# Antibody substitutions against a mannose-6-phosphate isomerase domain protein

The target is a mannose-6-phosphate isomerase type II C-terminal domain-containing protein from the Parcubacteria group, possibly one domain of it. The site lies mostly on strands and mixes charged and hydrophobic side chains.

Target sequence: MISNSRRPASKSVRPWGEYYGWDQGSEWNLKTIYVKPNKRLSLQYHHHREEWWLLVEGDATATVHEGKEELTIPLRKGEVFRVGKKQVHRLSSKKGGVVVEVAYGTFREDDIVRLQDDHGRVPPKKPRRSAARQN

Starting antibody Fv: VH: EVQLVESGGGLVQPGGSLRLSCAASGFRLYLYEIHWVRQAPGKGLEWVAYIRANGGSTSYADSVKGRFTISADTSKNTAYLQMNSLRAEDTAVYYCARKYYTKDREGAFAYWGQGTLVTVSS VL: DIQMTQSPSSLSASVGDRVTITCRASQSISSKLAWYQQKPGKAPKLLIYSASSLESGVPSRFSGSRSGTDFTLTISSLQPEDFATYYCQQYDSIPTTFGQGTKVEIK

Numbering is sequential along each chain. Antibody residues are marked heavy or light, and all others belong to the target. Every structure and outcome here is a model's prediction, untested by experiment.

## Mutant 1

Problem: What happens with aspartate in place of heavy Glu33 and tyrosine in place of heavy Arg52? The original residues form salt bridges with target Arg76 and Glu79, respectively.

Solution: Predicted binding is far weaker than for the starting design, and no reliable pose emerges. Shortening one side chain and removing the other's charge may disrupt both bridges.

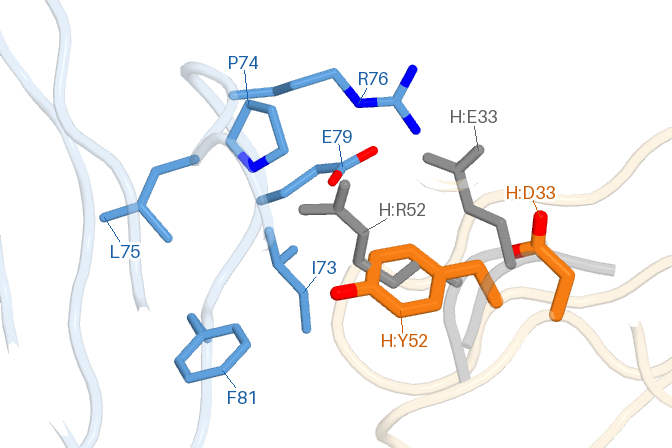
Heavy Asp33 and Tyr52 (orange) and the side chains they replace (gray), with target residues including Arg76 and Glu79 (blue). These views use one predicted model apiece and draw its polar contacts as dashes; the text counts only contacts that most of the models share.

## Mutant 2

Problem: Heavy Tyr32 hydrogen-bonds to target Glu66, and heavy Tyr50 to Arg76 and Glu79. What does phenylalanine in place of each tyrosine do?

Solution: Predicted binding is greatly reduced, and the pose is uncertain. The missing hydroxyls probably matter, since a bare ring cannot make those bonds.

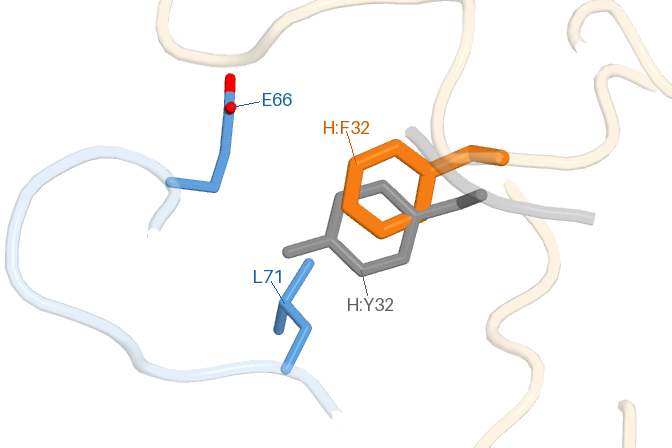
Phenylalanine in place of heavy Tyr32, with target Glu66 and Leu71.

## Mutant 3

Problem: What follows from lysine in place of heavy Phe27, which grazes target Glu66, and alanine in place of heavy Ser57, which rests against Glu79?

Solution: This is a much poorer predicted binder, with no dependable pose. Such modest contacts do not readily explain the loss.

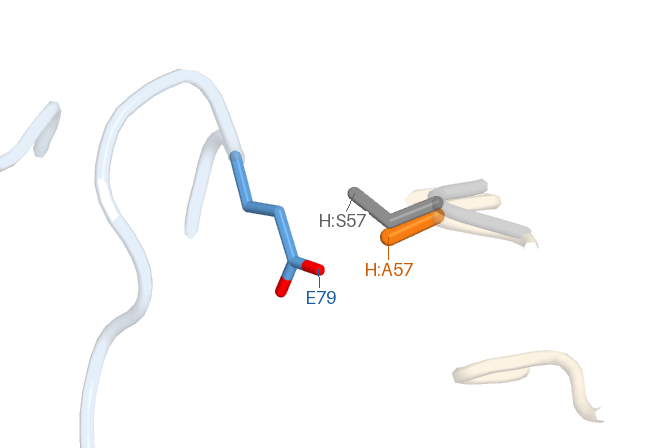
Alanine in place of heavy Ser57, overlaid on the earlier pose beside target Glu79.

## Mutant 4

Problem: Heavy Tyr32 bonds to target Glu66, heavy Tyr101 lies against Leu71 and Ile73, and heavy Glu106 meets Pro74. What if phenylalanine, arginine and aspartate take their respective places?

Solution: Predicted binding is weaker, and the new contacts are uncertain. Arginine may suit the hydrophobic patch less well than a ring, though no substitution is isolated.

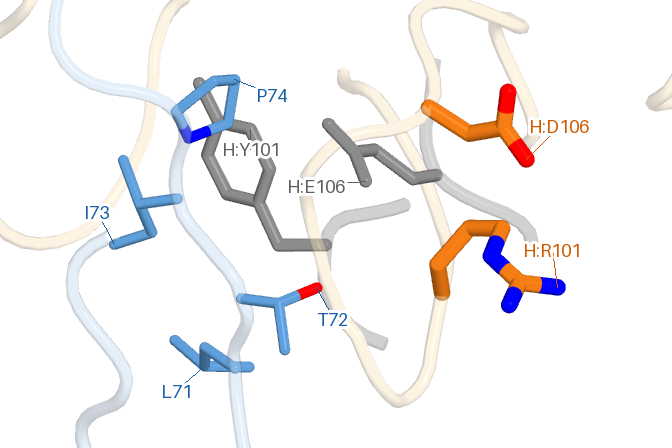
Heavy Arg101 and Asp106, overlaid on the earlier pose along target Leu71 to Pro74.

## Mutant 5

Problem: How does the design fare with histidine in place of heavy Tyr30, phenylalanine in place of heavy Gly55 and asparagine in place of heavy Lys103? The originals only brush target Arg82, Val80 and Thr72, respectively.

Solution: The combination is predicted to weaken binding sharply, leaving no clear pose. One possibility is that a bulky ring cannot fit where glycine sits.

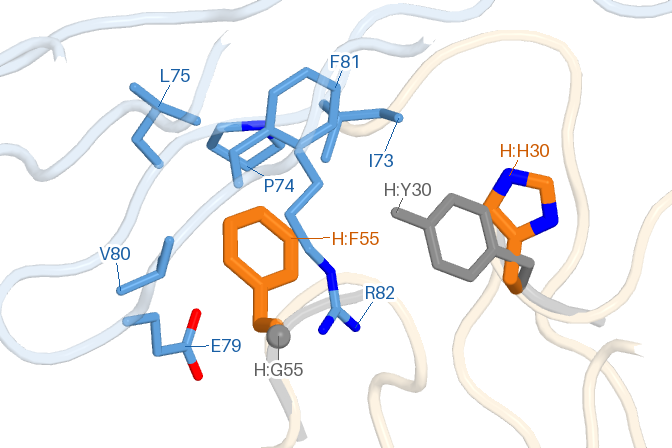
The substituted heavy Phe55 and His30, with target Val80, Phe81 and Arg82.

## Mutant 6

Problem: Heavy Phe27 skims target Glu66, heavy Leu31 presses against Glu66 and Leu71, and heavy Glu33 pairs with Arg76. What do leucine, phenylalanine and arginine do in their respective places?

Solution: Predicted binding is much weaker, and the antibody cannot be placed reliably. Repulsion between heavy Arg33 and target Arg76 is a plausible contributor.

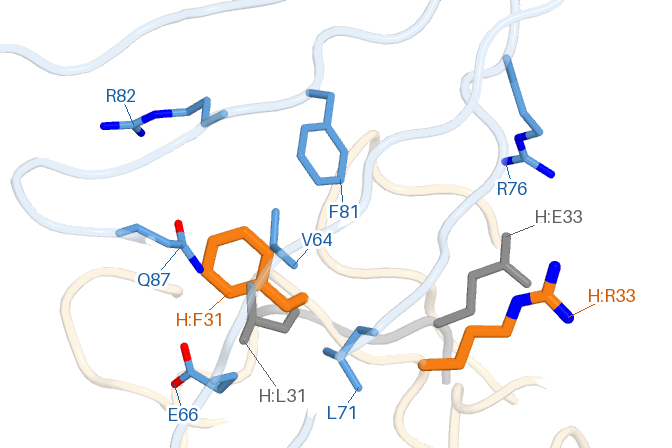
The substituted heavy Phe31 and Arg33, with target Glu66, Leu71 and Arg76.

## Mutant 7

Problem: What about tyrosine in place of heavy Arg52, arginine in place of heavy Tyr101 and valine in place of light Ile94? Heavy Arg52 engages target Glu79 and the Pro74 backbone, heavy Tyr101 lies along Leu71 to Ile73, and light Ile94 has no lasting contact.

Solution: The mutant is a poorer predicted binder. Its pose shifts, with heavy Arg101 against Leu71 and Ile73 and heavy Tyr52 just reaching Ile73 and Phe81. Heavy Glu33 loses its salt bridge and heavy Tyr50 its hydrogen bonds, which likely outweighs new contacts made by heavy Arg28 and Tyr30.

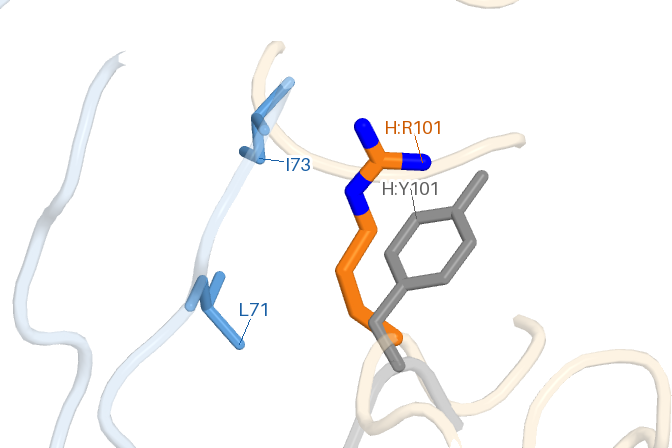
Arginine in place of heavy Tyr101 near target Leu71 and Ile73, with the old binder overlaid on the new pose.

## Mutant 8

Problem: Heavy Tyr50 bonds to target Arg76 and Glu79, while heavy Lys103 grazes Thr72. What comes of aspartate in place of the tyrosine and leucine in place of the lysine?

Solution: Predicted binding is greatly reduced, with no trustworthy pose. Aspartate may be too short to make the tyrosine's bonds and could repel Glu79.

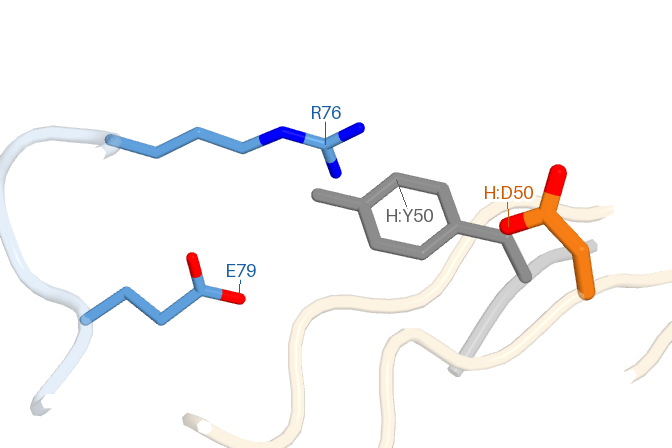
Aspartate in place of heavy Tyr50, with target Arg76 and Glu79.

## Mutant 9

Problem: What happens with asparagine in place of heavy Arg28 and arginine in place of heavy Thr102? Heavy Arg28 holds target Glu66 through a salt bridge and a backbone hydrogen bond, and the threonine brushes Glu69, Glu70 and Thr72.

Solution: Predicted binding is improved, and both substitutions carry forward in the best design so far. Heavy Asn28 keeps only the backbone bond, and heavy Arg102 skims Thr72. One backbone bond to Thr72 passes from heavy Tyr101 to heavy Lys103. These contacts do not clearly explain the gain.

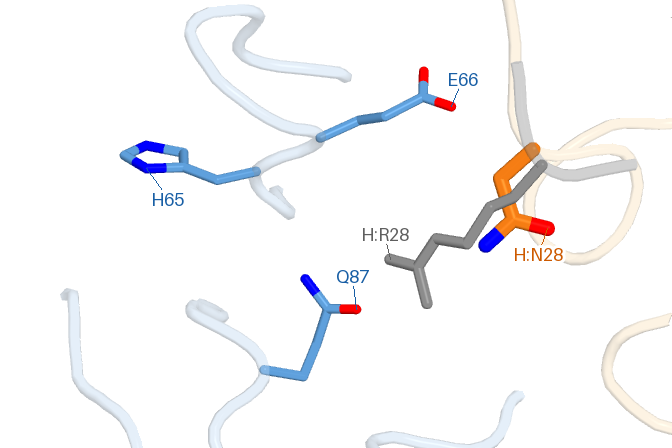
Asparagine in place of heavy Arg28, with target His65, Glu66 and Gln87.

## Mutant 10

Problem: Heavy Asn28 bonds through its backbone to target Glu66, and heavy Tyr101 now covers Leu71, Ile73 and Pro74. What does arginine in place of each do?

Solution: Against the best design so far, predicted binding is far weaker, and the pose is unresolved. The starting design docks with heavy Arg28, so losing the tyrosine is the likelier cause.

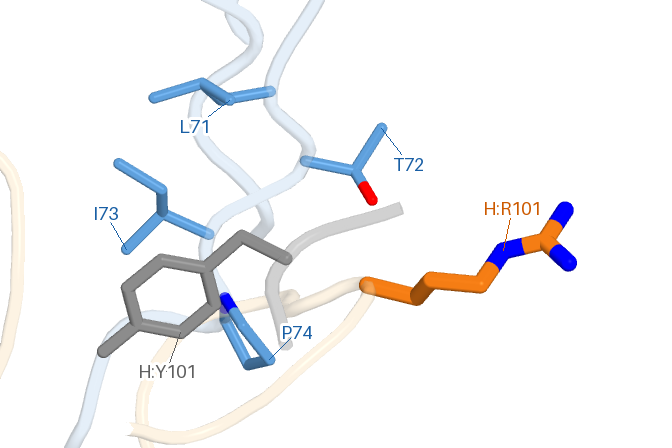
Arginine in place of heavy Tyr101, overlaid on the earlier pose along target Leu71 to Pro74.

## Mutant 11

Problem: What results from arginine in place of heavy Tyr30, which lightly touches target Arg82, and histidine in place of heavy Ser57, which sits against Glu79?

Solution: Predicted binding is reduced. Heavy Arg30 hydrogen-bonds to Gln87 and heavy His57 to the Val80 backbone, while heavy Tyr32 loses its packing against Glu66. The added bonds may not repay the cost of taking polar groups out of water.

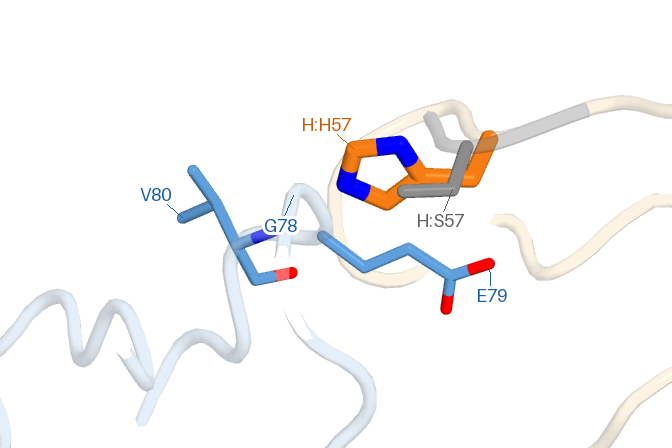
Histidine in place of heavy Ser57, with target Gly78, Glu79 and Val80.

## Mutant 12

Problem: Heavy Glu33 pairs with target Arg76, heavy Lys99 puts a like charge near that arginine, and the heavy Lys103 backbone bonds to Thr72. What if glutamine, aspartate and threonine take their respective places?

Solution: The result is a much poorer predicted binder with no settled pose. Removing the nearby positive charge apparently cannot make up for the lost salt bridge, though the three effects cannot be separated.

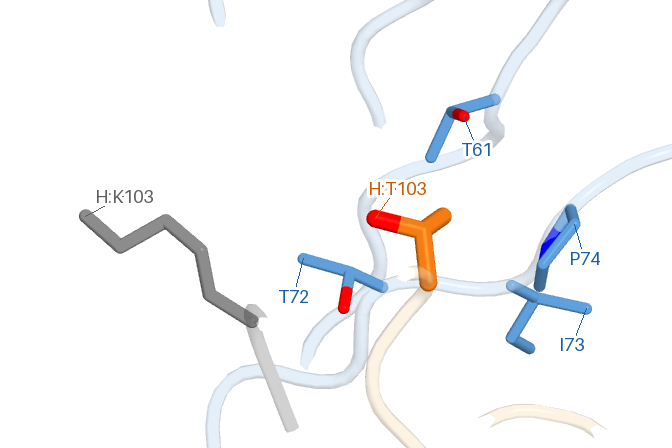
Threonine in place of heavy Lys103, overlaid on the earlier pose near target Thr72.

## Mutant 13

Problem: How does the best design so far respond to tyrosine in place of heavy Arg52 and arginine in place of heavy Tyr101? Heavy Arg52 bonds to the target Pro74 backbone, and heavy Tyr101 covers Leu71, Ile73 and Pro74.

Solution: The pair is predicted to weaken binding greatly, and no pose is convincing. As in mutant 7, losing a polar anchor and an aromatic contact together may be responsible.

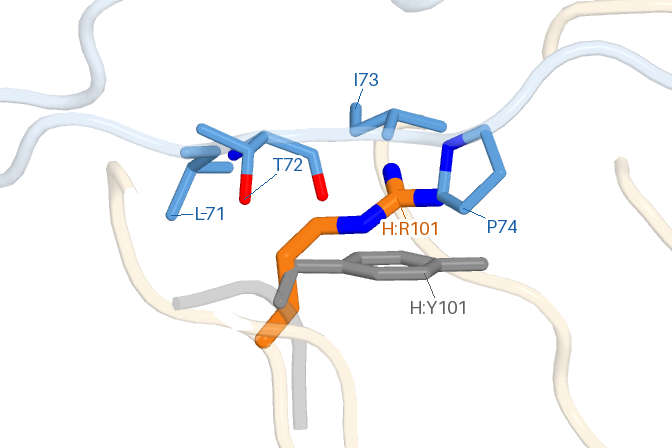
Arginine in place of heavy Tyr101, superimposed on the earlier pose by target Leu71 and Ile73.

## Mutant 14

Problem: What about proline in place of heavy Glu33, the partner of target Arg76, and arginine in place of heavy Tyr101, the ring against Leu71 and Ile73?

Solution: Predicted binding is far weaker, with uncertain contacts. Proline cannot form the salt bridge and may distort the backbone, probably compounding the loss of the ring.

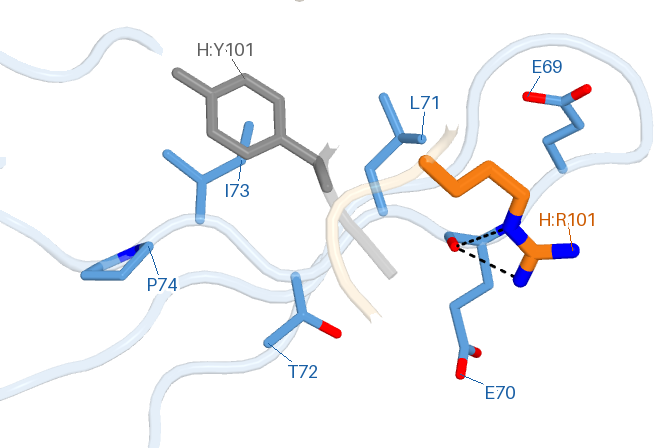
Arginine in place of heavy Tyr101, with target Glu69 to Pro74.

## Mutant 15

Problem: Heavy Glu33 pairs with target Arg76, and heavy Arg52 bonds to the Pro74 backbone. What follows from arginine in place of the first and isoleucine in place of the second?

Solution: This is a far poorer predicted binder, lacking a reliable pose. The reversed charge probably repels Arg76, and isoleucine's side chain cannot hydrogen-bond.

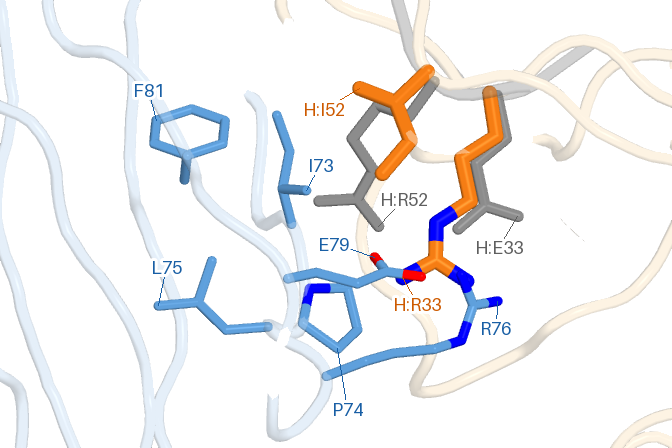
Heavy Arg33 and Ile52, overlaid on the earlier pose with target Pro74, Arg76 and Glu79.

## Mutant 16

Problem: What happens with arginine in place of heavy Tyr32, histidine in place of heavy Lys103 and alanine in place of heavy Glu106? The tyrosine meets target Glu66 and Leu71, the lysine's backbone bonds to Thr72, and the glutamate rests on Pro74.

Solution: Predicted binding is stronger, and all three are kept. Heavy Arg32 forms salt bridges with Glu66 and Glu69 while lying against Leu71, whereas heavy His103 and Ala106 only graze Thr72. Nearby contacts rearrange: heavy Leu31 reaches Phe81 and light Ile94 reaches Arg76, but heavy Asn28 loses its bond to Glu66. The new bridges are the likeliest reason for the gain, although the arginine is not tested alone.

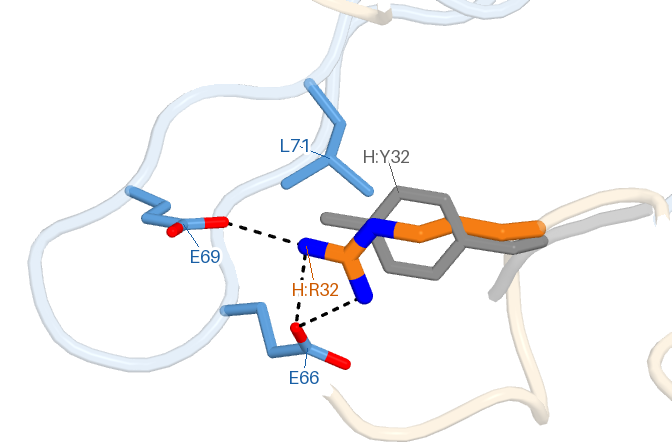
Arginine in place of heavy Tyr32, with target Glu66, Glu69 and Leu71.

## What the target wants

Mutant 16 is the best overall and a far better predicted binder than the starting design. It carries heavy Asn28, Arg32, Arg102, His103 and Ala106, and its interface is modelled with confidence.

Final sequence: VH: EVQLVESGGGLVQPGGSLRLSCAASGFNLYLREIHWVRQAPGKGLEWVAYIRANGGSTSYADSVKGRFTISADTSKNTAYLQMNSLRAEDTAVYYCARKYYRHDRAGAFAYWGQGTLVTVSS VL: DIQMTQSPSSLSASVGDRVTITCRASQSISSKLAWYQQKPGKAPKLLIYSASSLESGVPSRFSGSRSGTDFTLTISSLQPEDFATYYCQQYDSIPTTFGQGTKVEIK

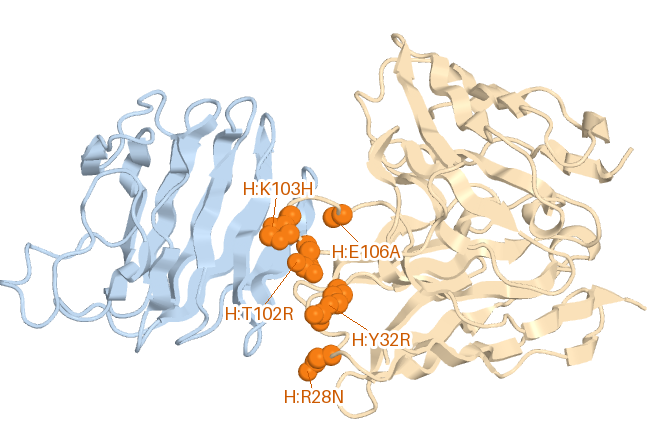
The final complex, with the target pale blue, the binder pale orange and side chains that differ from the start as orange spheres.

The predictions favor matched charges: an arginine at heavy 32 for target Glu66 and Glu69, a glutamate at heavy 33 for Arg76, and an arginine at heavy 52 for Glu79. Hydroxyls on heavy Tyr50 and Ser57 suit the same polar area around Glu79.

They also favor hydrophobic cover, with heavy Leu31 against target Leu71 and Phe81, and the heavy Tyr101 ring against Leu71 and Ile73 while its backbone pairs with Thr72. Heavy Asn54 adds a bond to the Arg82 backbone.

The predictions disfavor mutants that replace heavy Glu33, Tyr50, Arg52 or Ser57, or put arginine in place of heavy Tyr101. Because every mutant combines substitutions, these preferences at single positions remain inferences.